# Varying a nanobody against a BrnT family toxin

The target was a BrnT family toxin from Burkholderiaceae, and the binder was a nanobody (VHH) of 118 residues. Every structure and binding outcome described here was computed, and none was measured.

Target sequence: MEIEFDPAKDAGNRRKHGVSLAVAAELNWRAAQVEADDRFDYEEDRFIGYAPLGERVYCVAFTYRGDAVRIISLRKANRREVQRYEQQT

Starting nanobody: QVQLVESGGGLVQPGGSLRLSCAASGFTMYDSFMTWVRQAPGKGPEWIAVIREEIVVGRTDSTKGRFTISRDNAKNTLYLQMTSLKPEDTALYYCAKLNIRRKTLDYRGPGTQVTVSS

Co-folded model of the target and the binder:
Amino acid sequence: MEIEFDPAKDAGNRRKHGVSLAVAAELNWRAAQVEADDRFDYEEDRFIGYAPLGERVYCVAFTYRGDAVRIISLRKANRREVQRYEQQT
Amino acid sequence: QVQLVESGGGLVQPGGSLRLSCAASGFTMYDSFMTWVRQAPGKGPEWIAVIREEIVVGRTDSTKGRFTISRDNAKNTLYLQMTSLKPEDTALYYCAKLNIRRKTLDYRGPGTQVTVSS
Repeated sequence: MEIEFDPAKDAGNRRKHGVSLAVAAELNWRAAQVEADDRFDYEEDRFIGYAPLGERVYCVAFTYRGDAVRIISLRKANRREVQRYEQQT
Repeated sequence: QVQLVESGGGLVQPGGSLRLSCAASGFTMYDSFMTWVRQAPGKGPEWIAVIREEIVVGRTDSTKGRFTISRDNAKNTLYLQMTSLKPEDTALYYCAKLNIRRKTLDYRGPGTQVTVSS
């Protein structure tokens, strides 16, 4: 699975959320819970995933670009999202 | 030549479990967007889940927590594990190869019937 991201969006994500988009490559995608994002932009389909890395759950927004997974944003999941993730695991 | 063949359907009581299989030939499932769809009588098709490589996209509503999509790459076979079955899950279940960009199905199987009744 190929992970990619825009360096400018990575810089923004690090500023806003304190997390590099590169961390998405370390997520446990096999354990991810992924939904299509109804709020997608006109020009792309977007997905929202909740996936663990160690003891923490992350929220990743991504799209497919060809065969690659292009990371749009990445942040730690909030408590409500963690509880929802754990109920479905 | 592409083929998808489902199996594992049948009659089951409420609360029961079934595992559906979809054997593929003519392409590698791992590299494809694969989906399970169900069609109940008098209703439109309902997407259950999508898988590609390591990523599973599931629905968050009617089948959440009860249905699990998976794949065996060595057998080029897609699975749907269904638990806690309800009468409203009665439908024709089929697997398909999805074209994500066009939002269309490139290929689909003939389906396997699941009937949940007392």

Residues are numbered sequentially along each chain, not by an antibody scheme.

The starting design sat on the toxin mainly through CDR2. Its Ile55 lay against target Met1, Trp29, Val34 and Phe62, its Val57 met target Val34, Glu35 and Phe47, and its Gly58 shared a backbone hydrogen bond with target Val34. Binder Arg52 and Glu54 formed salt bridges with target Asp67 and Arg30, respectively. From CDR1, Phe33 rested on target Tyr64, and from CDR3, Lys103 paired with target Asp45.

## Trial 1: K103G

K103G, in CDR3, was predicted to bind far worse than the start. Glycine could not keep the lysine's salt bridge to target Asp45, and the variant could not be placed reliably. The lost charge, a looser loop or both may have been responsible.

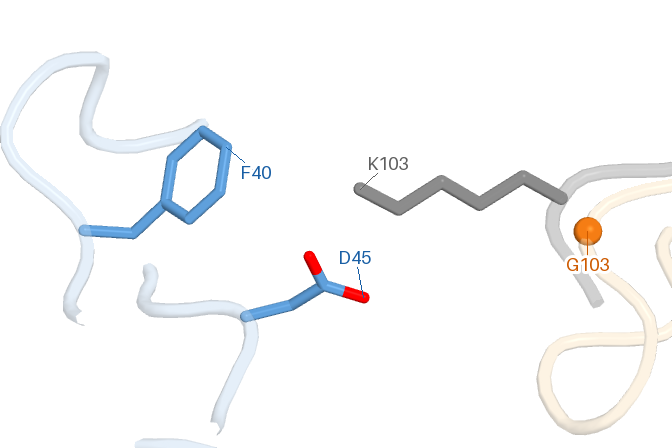
K103G laid onto the earlier design's pose, with the old side chain in gray, the new residue in orange and target Phe40 and Asp45 in blue. The close-ups each come from a single predicted structure, whose polar contacts are dashed; only those that persist from model to model count as bonds in the text.

## Trial 2: I55Y

Computed binding went down sharply with I55Y in CDR2. The isoleucine had nestled among target Met1, Trp29, Val34 and Phe62, whereas tyrosine gave no dependable model of the complex. Its long ring and polar hydroxyl probably fitted this hydrophobic patch poorly.

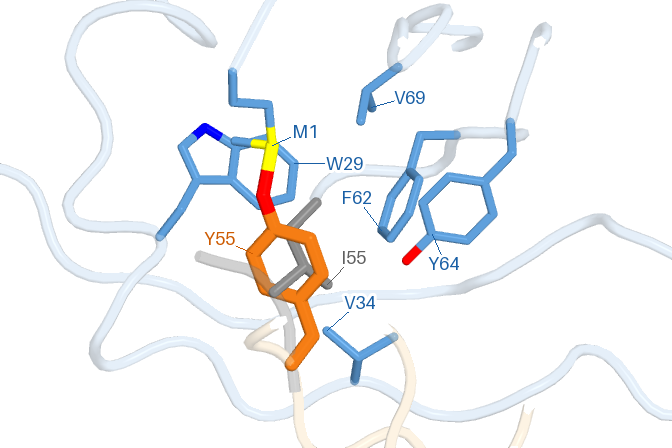
I55Y among target Met1, Trp29, Val34, Phe62, Tyr64 and Val69.

## Trial 3: F33D

The CDR1 change F33D made a much poorer predicted binder. Phenylalanine had leaned on target Tyr64, and with aspartate the nanobody's position became uncertain. A short, charged side chain was likely a poor substitute for a ring beside that aromatic surface.

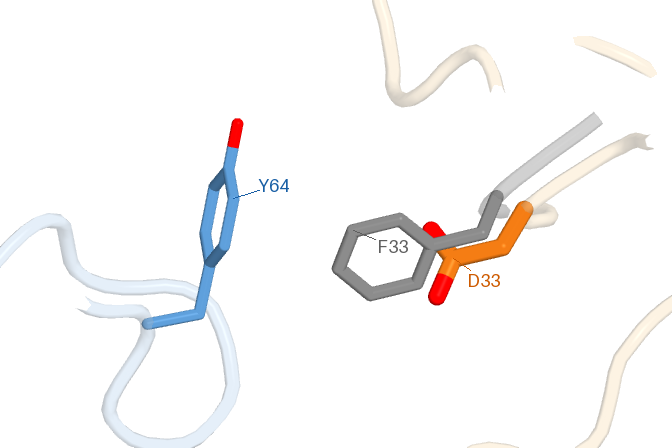
F33D beside target Tyr64.

## Trial 4: I55M

I55M scored below the start, still the best design so far. Methionine kept this CDR2 position hydrophobic, yet no trustworthy arrangement replaced the isoleucine's fit around target Trp29 and Phe62. This suggested that a compact, branched shape mattered as well as nonpolar character.

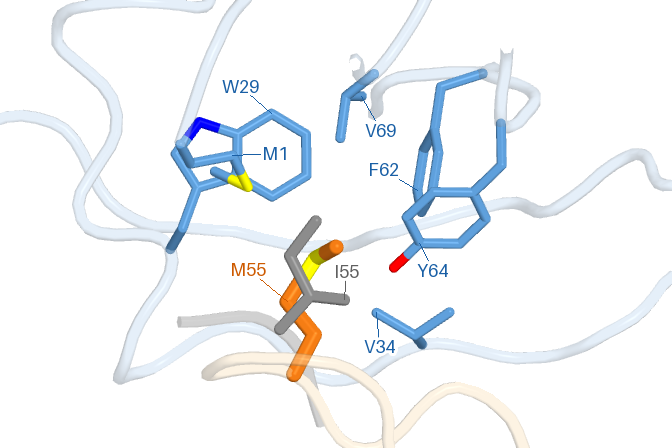
I55M with target Met1, Trp29, Val34, Phe62, Tyr64 and Val69.

## Trial 5: R52G

With R52G in CDR2, the nanobody was expected to be a far weaker binder. Arginine had lain against target Asp67, pairing with its charge and hydrogen bonding to its backbone. Glycine offered no side chain for any of this, plausibly explaining why the prediction did not settle on a binding mode.

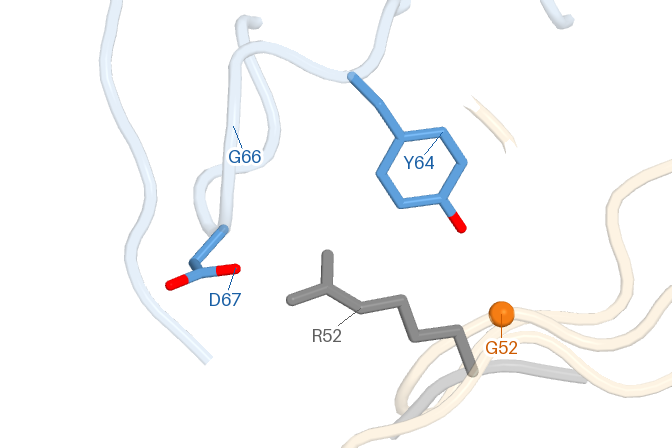
R52G near target Tyr64, Gly66 and Asp67.

## Trial 6: F33L

F33L was predicted to bind worse than the start. The CDR1 ring that had met target Tyr64 was gone, and the modelled complex was unreliable. Leucine, though hydrophobic, presumably could not reproduce the broad, flat face of phenylalanine.

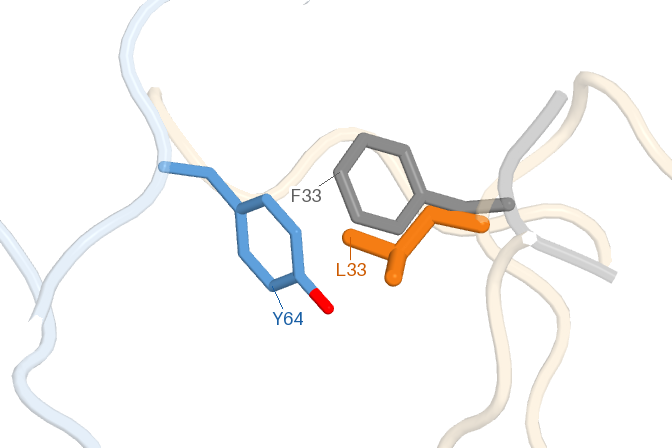
F33L next to target Tyr64.

## Trial 7: V56E

Computed binding went down with V56E. This CDR2 valine had only grazed target Ala32 and Val34, and the glutamate variant had no clear placement, so the contacts explained little. A charge beside those nonpolar residues may have been unwelcome.

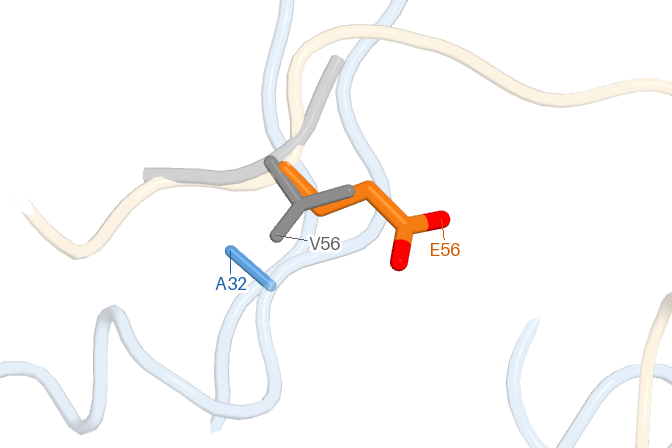
V56E alongside target Ala32.

## Trial 8: E53L

E53L, in CDR2, was predicted to bind far better and became the best design so far. Glutamate had contacted only target Met1, while leucine also reached Tyr64, Asp67 and Ala68. The gain probably came from covering more nonpolar surface and removing a negative charge near target Asp67.

Neighboring contacts moved too. Binder Phe33 gained target Phe47, and binder Arg52 lost its salt bridge to target Asp67 but settled against target Tyr64 with a backbone hydrogen bond. Binder Glu54 and Val57 no longer pressed against target Arg30 and Glu35, respectively.

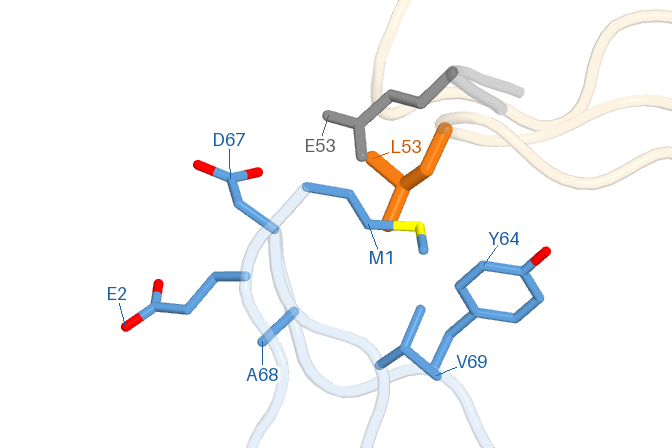
E53L amid target Met1, Glu2, Tyr64, Asp67, Ala68 and Val69.

## Trial 9: R52W

Added to the E53L design, R52W scored far below it. The CDR2 arginine had run along target Tyr64, making backbone hydrogen bonds there and at target Gly66. Tryptophan left the complex poorly defined, perhaps because its rigid rings could not imitate that slender, flexible hydrogen bond donor.

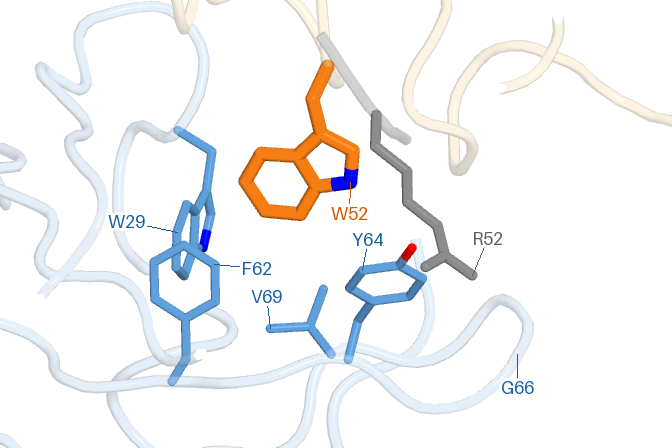
R52W with target Trp29, Phe62, Tyr64, Gly66 and Val69.

## Trial 10: D31Q

D31Q, in CDR1, left computed binding about the same and was not kept. Aspartate had only brushed target Asp67, whereas glutamine lay against it and formed a hydrogen bond. The cost of holding a flexible side chain still may have offset the new contact.

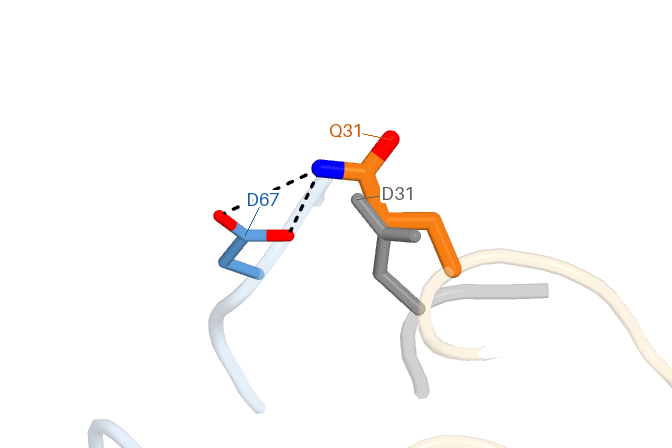
D31Q beside target Asp67.

## Trial 11: I55T

I55T was expected to be a much weaker binder than the best design so far. There, the CDR2 isoleucine touched target Met1, Trp29, Phe62, Tyr64 and Val69, but with threonine no convincing complex emerged. Threonine kept the branching but was smaller and polar, suggesting that this patch needed nonpolar bulk too.

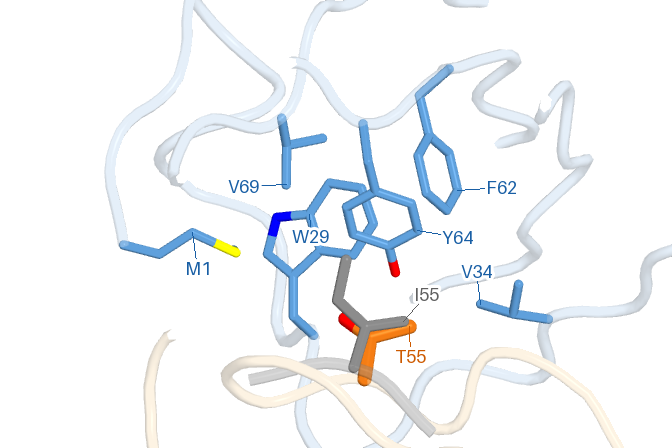
I55T among target Met1, Trp29, Val34, Phe62, Tyr64 and Val69.

## Trial 12: K103T

K103T made a far poorer predicted binder. With E53L in place, neither lysine nor threonine at this CDR3 position held a lasting target contact, so direct interactions did not explain the drop. Binder Ile100 did lose its contact with target Asp45, hinting that the lysine helped to position the loop.

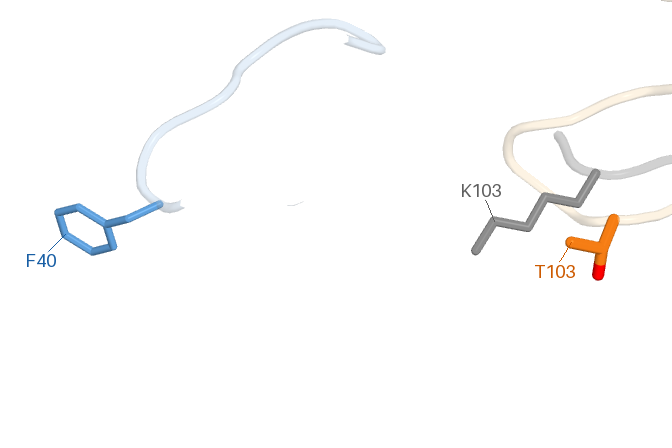
K103T near target Phe40.

## Trial 13: R101Q

The CDR3 change R101Q was predicted to bind worse. Arginine had hydrogen bonded to the backbone of target Tyr42 and Glu43, while glutamine merely skimmed target Glu43 and Asp45. A long, positive side chain seemed better suited to this acidic loop.

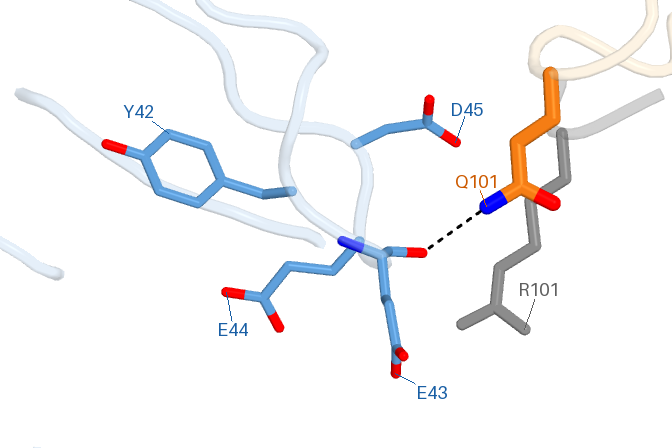
R101Q by target Tyr42, Glu43, Glu44 and Asp45.

## Trial 14: Y30R

Y30R, in CDR1, scored about level with the best design so far and was not carried forward. The tyrosine's hydrogen bond to the backbone of target Met1 gave way to faint contacts with target Met1 and Asp67. Either that bond mattered little, or a positive charge near the aspartate compensated for it.

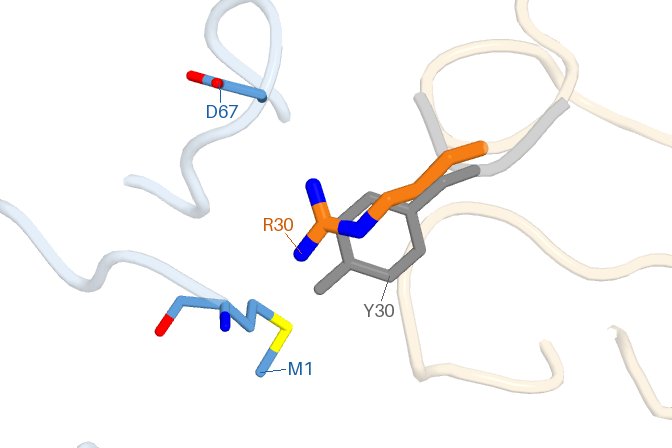
Y30R with target Met1 and Asp67.

## Trial 15: F33L

Computed binding went down steeply when F33L was made in the E53L design. Phenylalanine now touched both Phe47 and Tyr64 of the target, and leucine kept no consistent contact. The penalty was larger than in trial 6, possibly because the ring had more to lose in this setting.

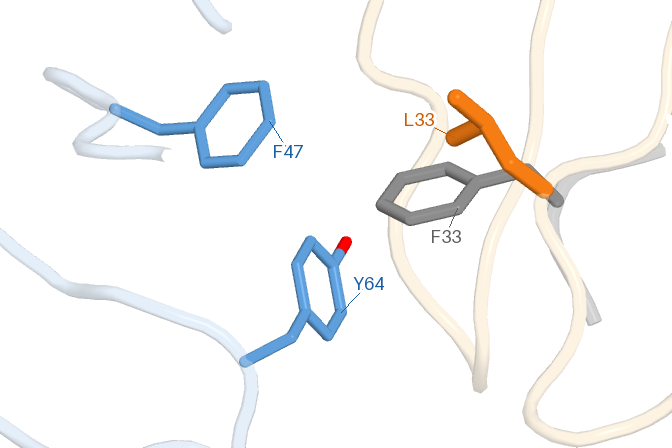
F33L near target Phe47 and Tyr64.

## Trial 16: Y30F

Y30F was a poorer predicted binder than the best design so far. Without its hydroxyl, the CDR1 ring lost the hydrogen bond to target Met1 and rested on target Asp67. Arginine had given up the same bond without penalty, so this spot may simply have preferred a side chain with a polar end.

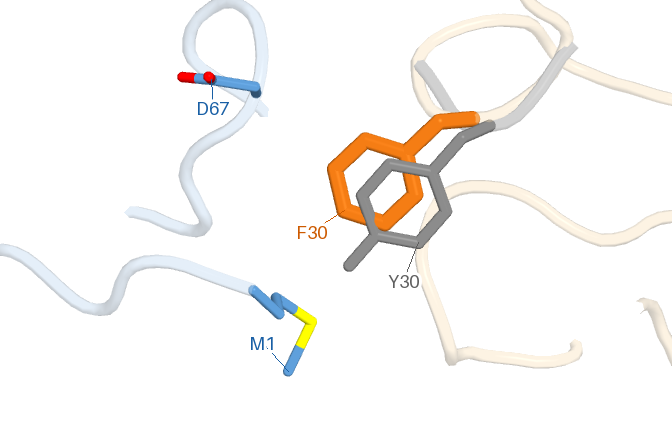
Y30F beside target Met1 and Asp67.

## Trial 17: D31S

Computed binding went up with D31S, making D31S/E53L the best design so far. In place of the aspartate's marginal contact, serine hydrogen bonded to target Asp67. Glutamine had also removed the negative charge and bonded to that residue without benefit, so serine's small size probably made the difference in CDR1.

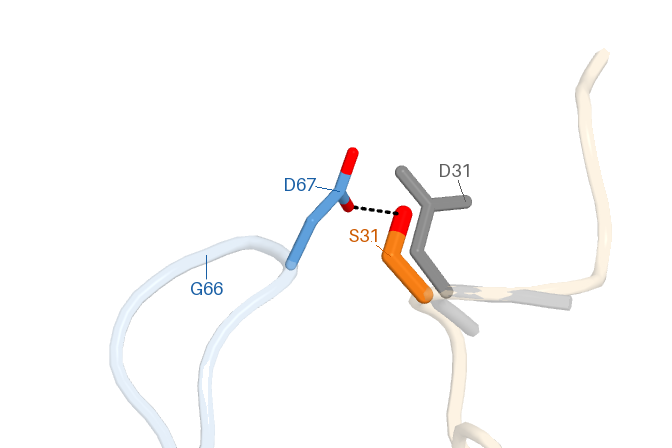
D31S next to target Gly66 and Asp67.

## Trial 18: V57M

V57M was expected to be a stronger binder than D31S/E53L and was carried forward. Methionine at this CDR2 position met the same target residues as valine, namely Val34, Phe47 and Tyr64, while binder Arg52 lost its backbone hydrogen bond to target Tyr64. These contacts did not explain the gain, though the longer side chain may have filled the space more fully.

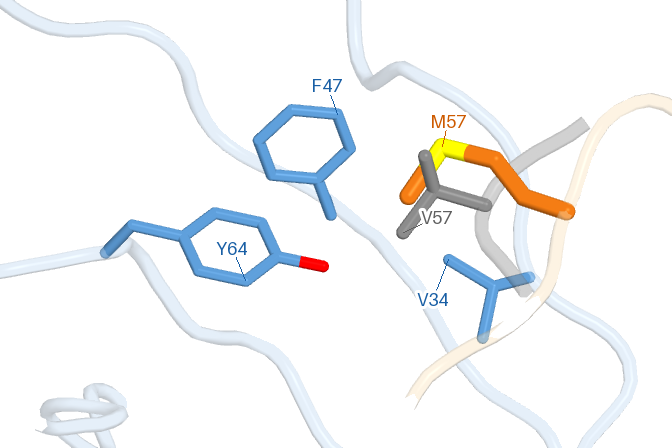
V57M with target Val34, Phe47 and Tyr64.

## Trial 19: R52F

R52F scored far below D31S/E53L/V57M. Arginine had lain along target Tyr64 and bonded to the backbone of target Gly66, but phenylalanine met target Val34, Phe47 and Phe62 as the nanobody shifted.

Binder Tyr30 and Ser31 moved onto target Tyr64, which binder Phe33 left while gaining target Val34. Binder Ser31 and Leu53 both lost their interactions with target Asp67. The new hydrophobic contacts apparently did not repay this disruption.

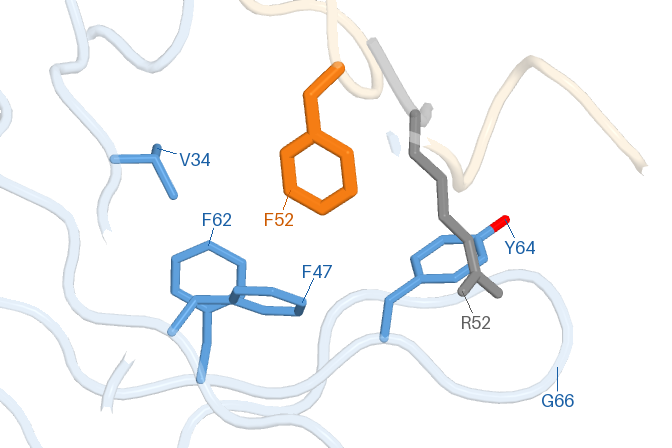
R52F among target Val34, Phe47, Phe62, Tyr64 and Gly66.

## The best design overall

The best design carried D31S/E53L/V57M. It was predicted to bind far better than the start, and its interface was modelled with confidence.

Final nanobody: QVQLVESGGGLVQPGGSLRLSCAASGFTMYSSFMTWVRQAPGKGPEWIAVIRLEIVMGRTDSTKGRFTISRDNAKNTLYLQMTSLKPEDTALYYCAKLNIRRKTLDYRGPGTQVTVSS

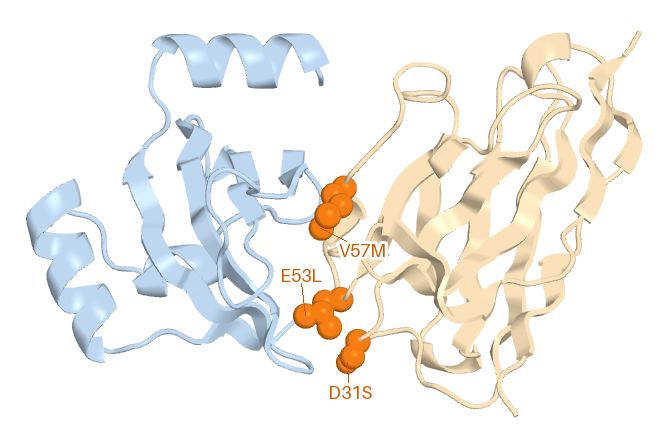
The whole final complex, with the target in pale blue, the binder in pale orange and the side chains changed by D31S/E53L/V57M as orange spheres.

## What this target wants from a binder

The predictions favored a hydrophobic CDR2 covering the target's strand residues Val34, Phe47, Phe62 and Tyr64, along with nearby Met1 and Trp29. On the binder, that meant leucine over glutamate at 53, methionine over valine at 57, and isoleucine at 55, where larger, more flexible and more polar replacements all fared worse. CDR1 added the ring of Phe33, for which neither leucine nor aspartate could stand in.

Around this core, the predictions favored hydrogen bond donors facing the target's acidic loops. Binder Ser31 reached target Asp67, binder Arg52 crossed target Tyr64 to the backbone of Gly66, and binder Arg101 bonded to the backbone of target Tyr42 while forming a salt bridge with Asp45. Binder Ile100 lay against target Asp45 and Phe47, perhaps helped by binder Lys103, which was worth keeping even without a persistent contact of its own. Binder position 30 accepted tyrosine or arginine more readily than phenylalanine.

By the same predictions, the binder changes to avoid were acidic residues at 33, 53 or 56, glycine or an aromatic ring at 52, and the loss of the long, basic side chains at 101 and 103.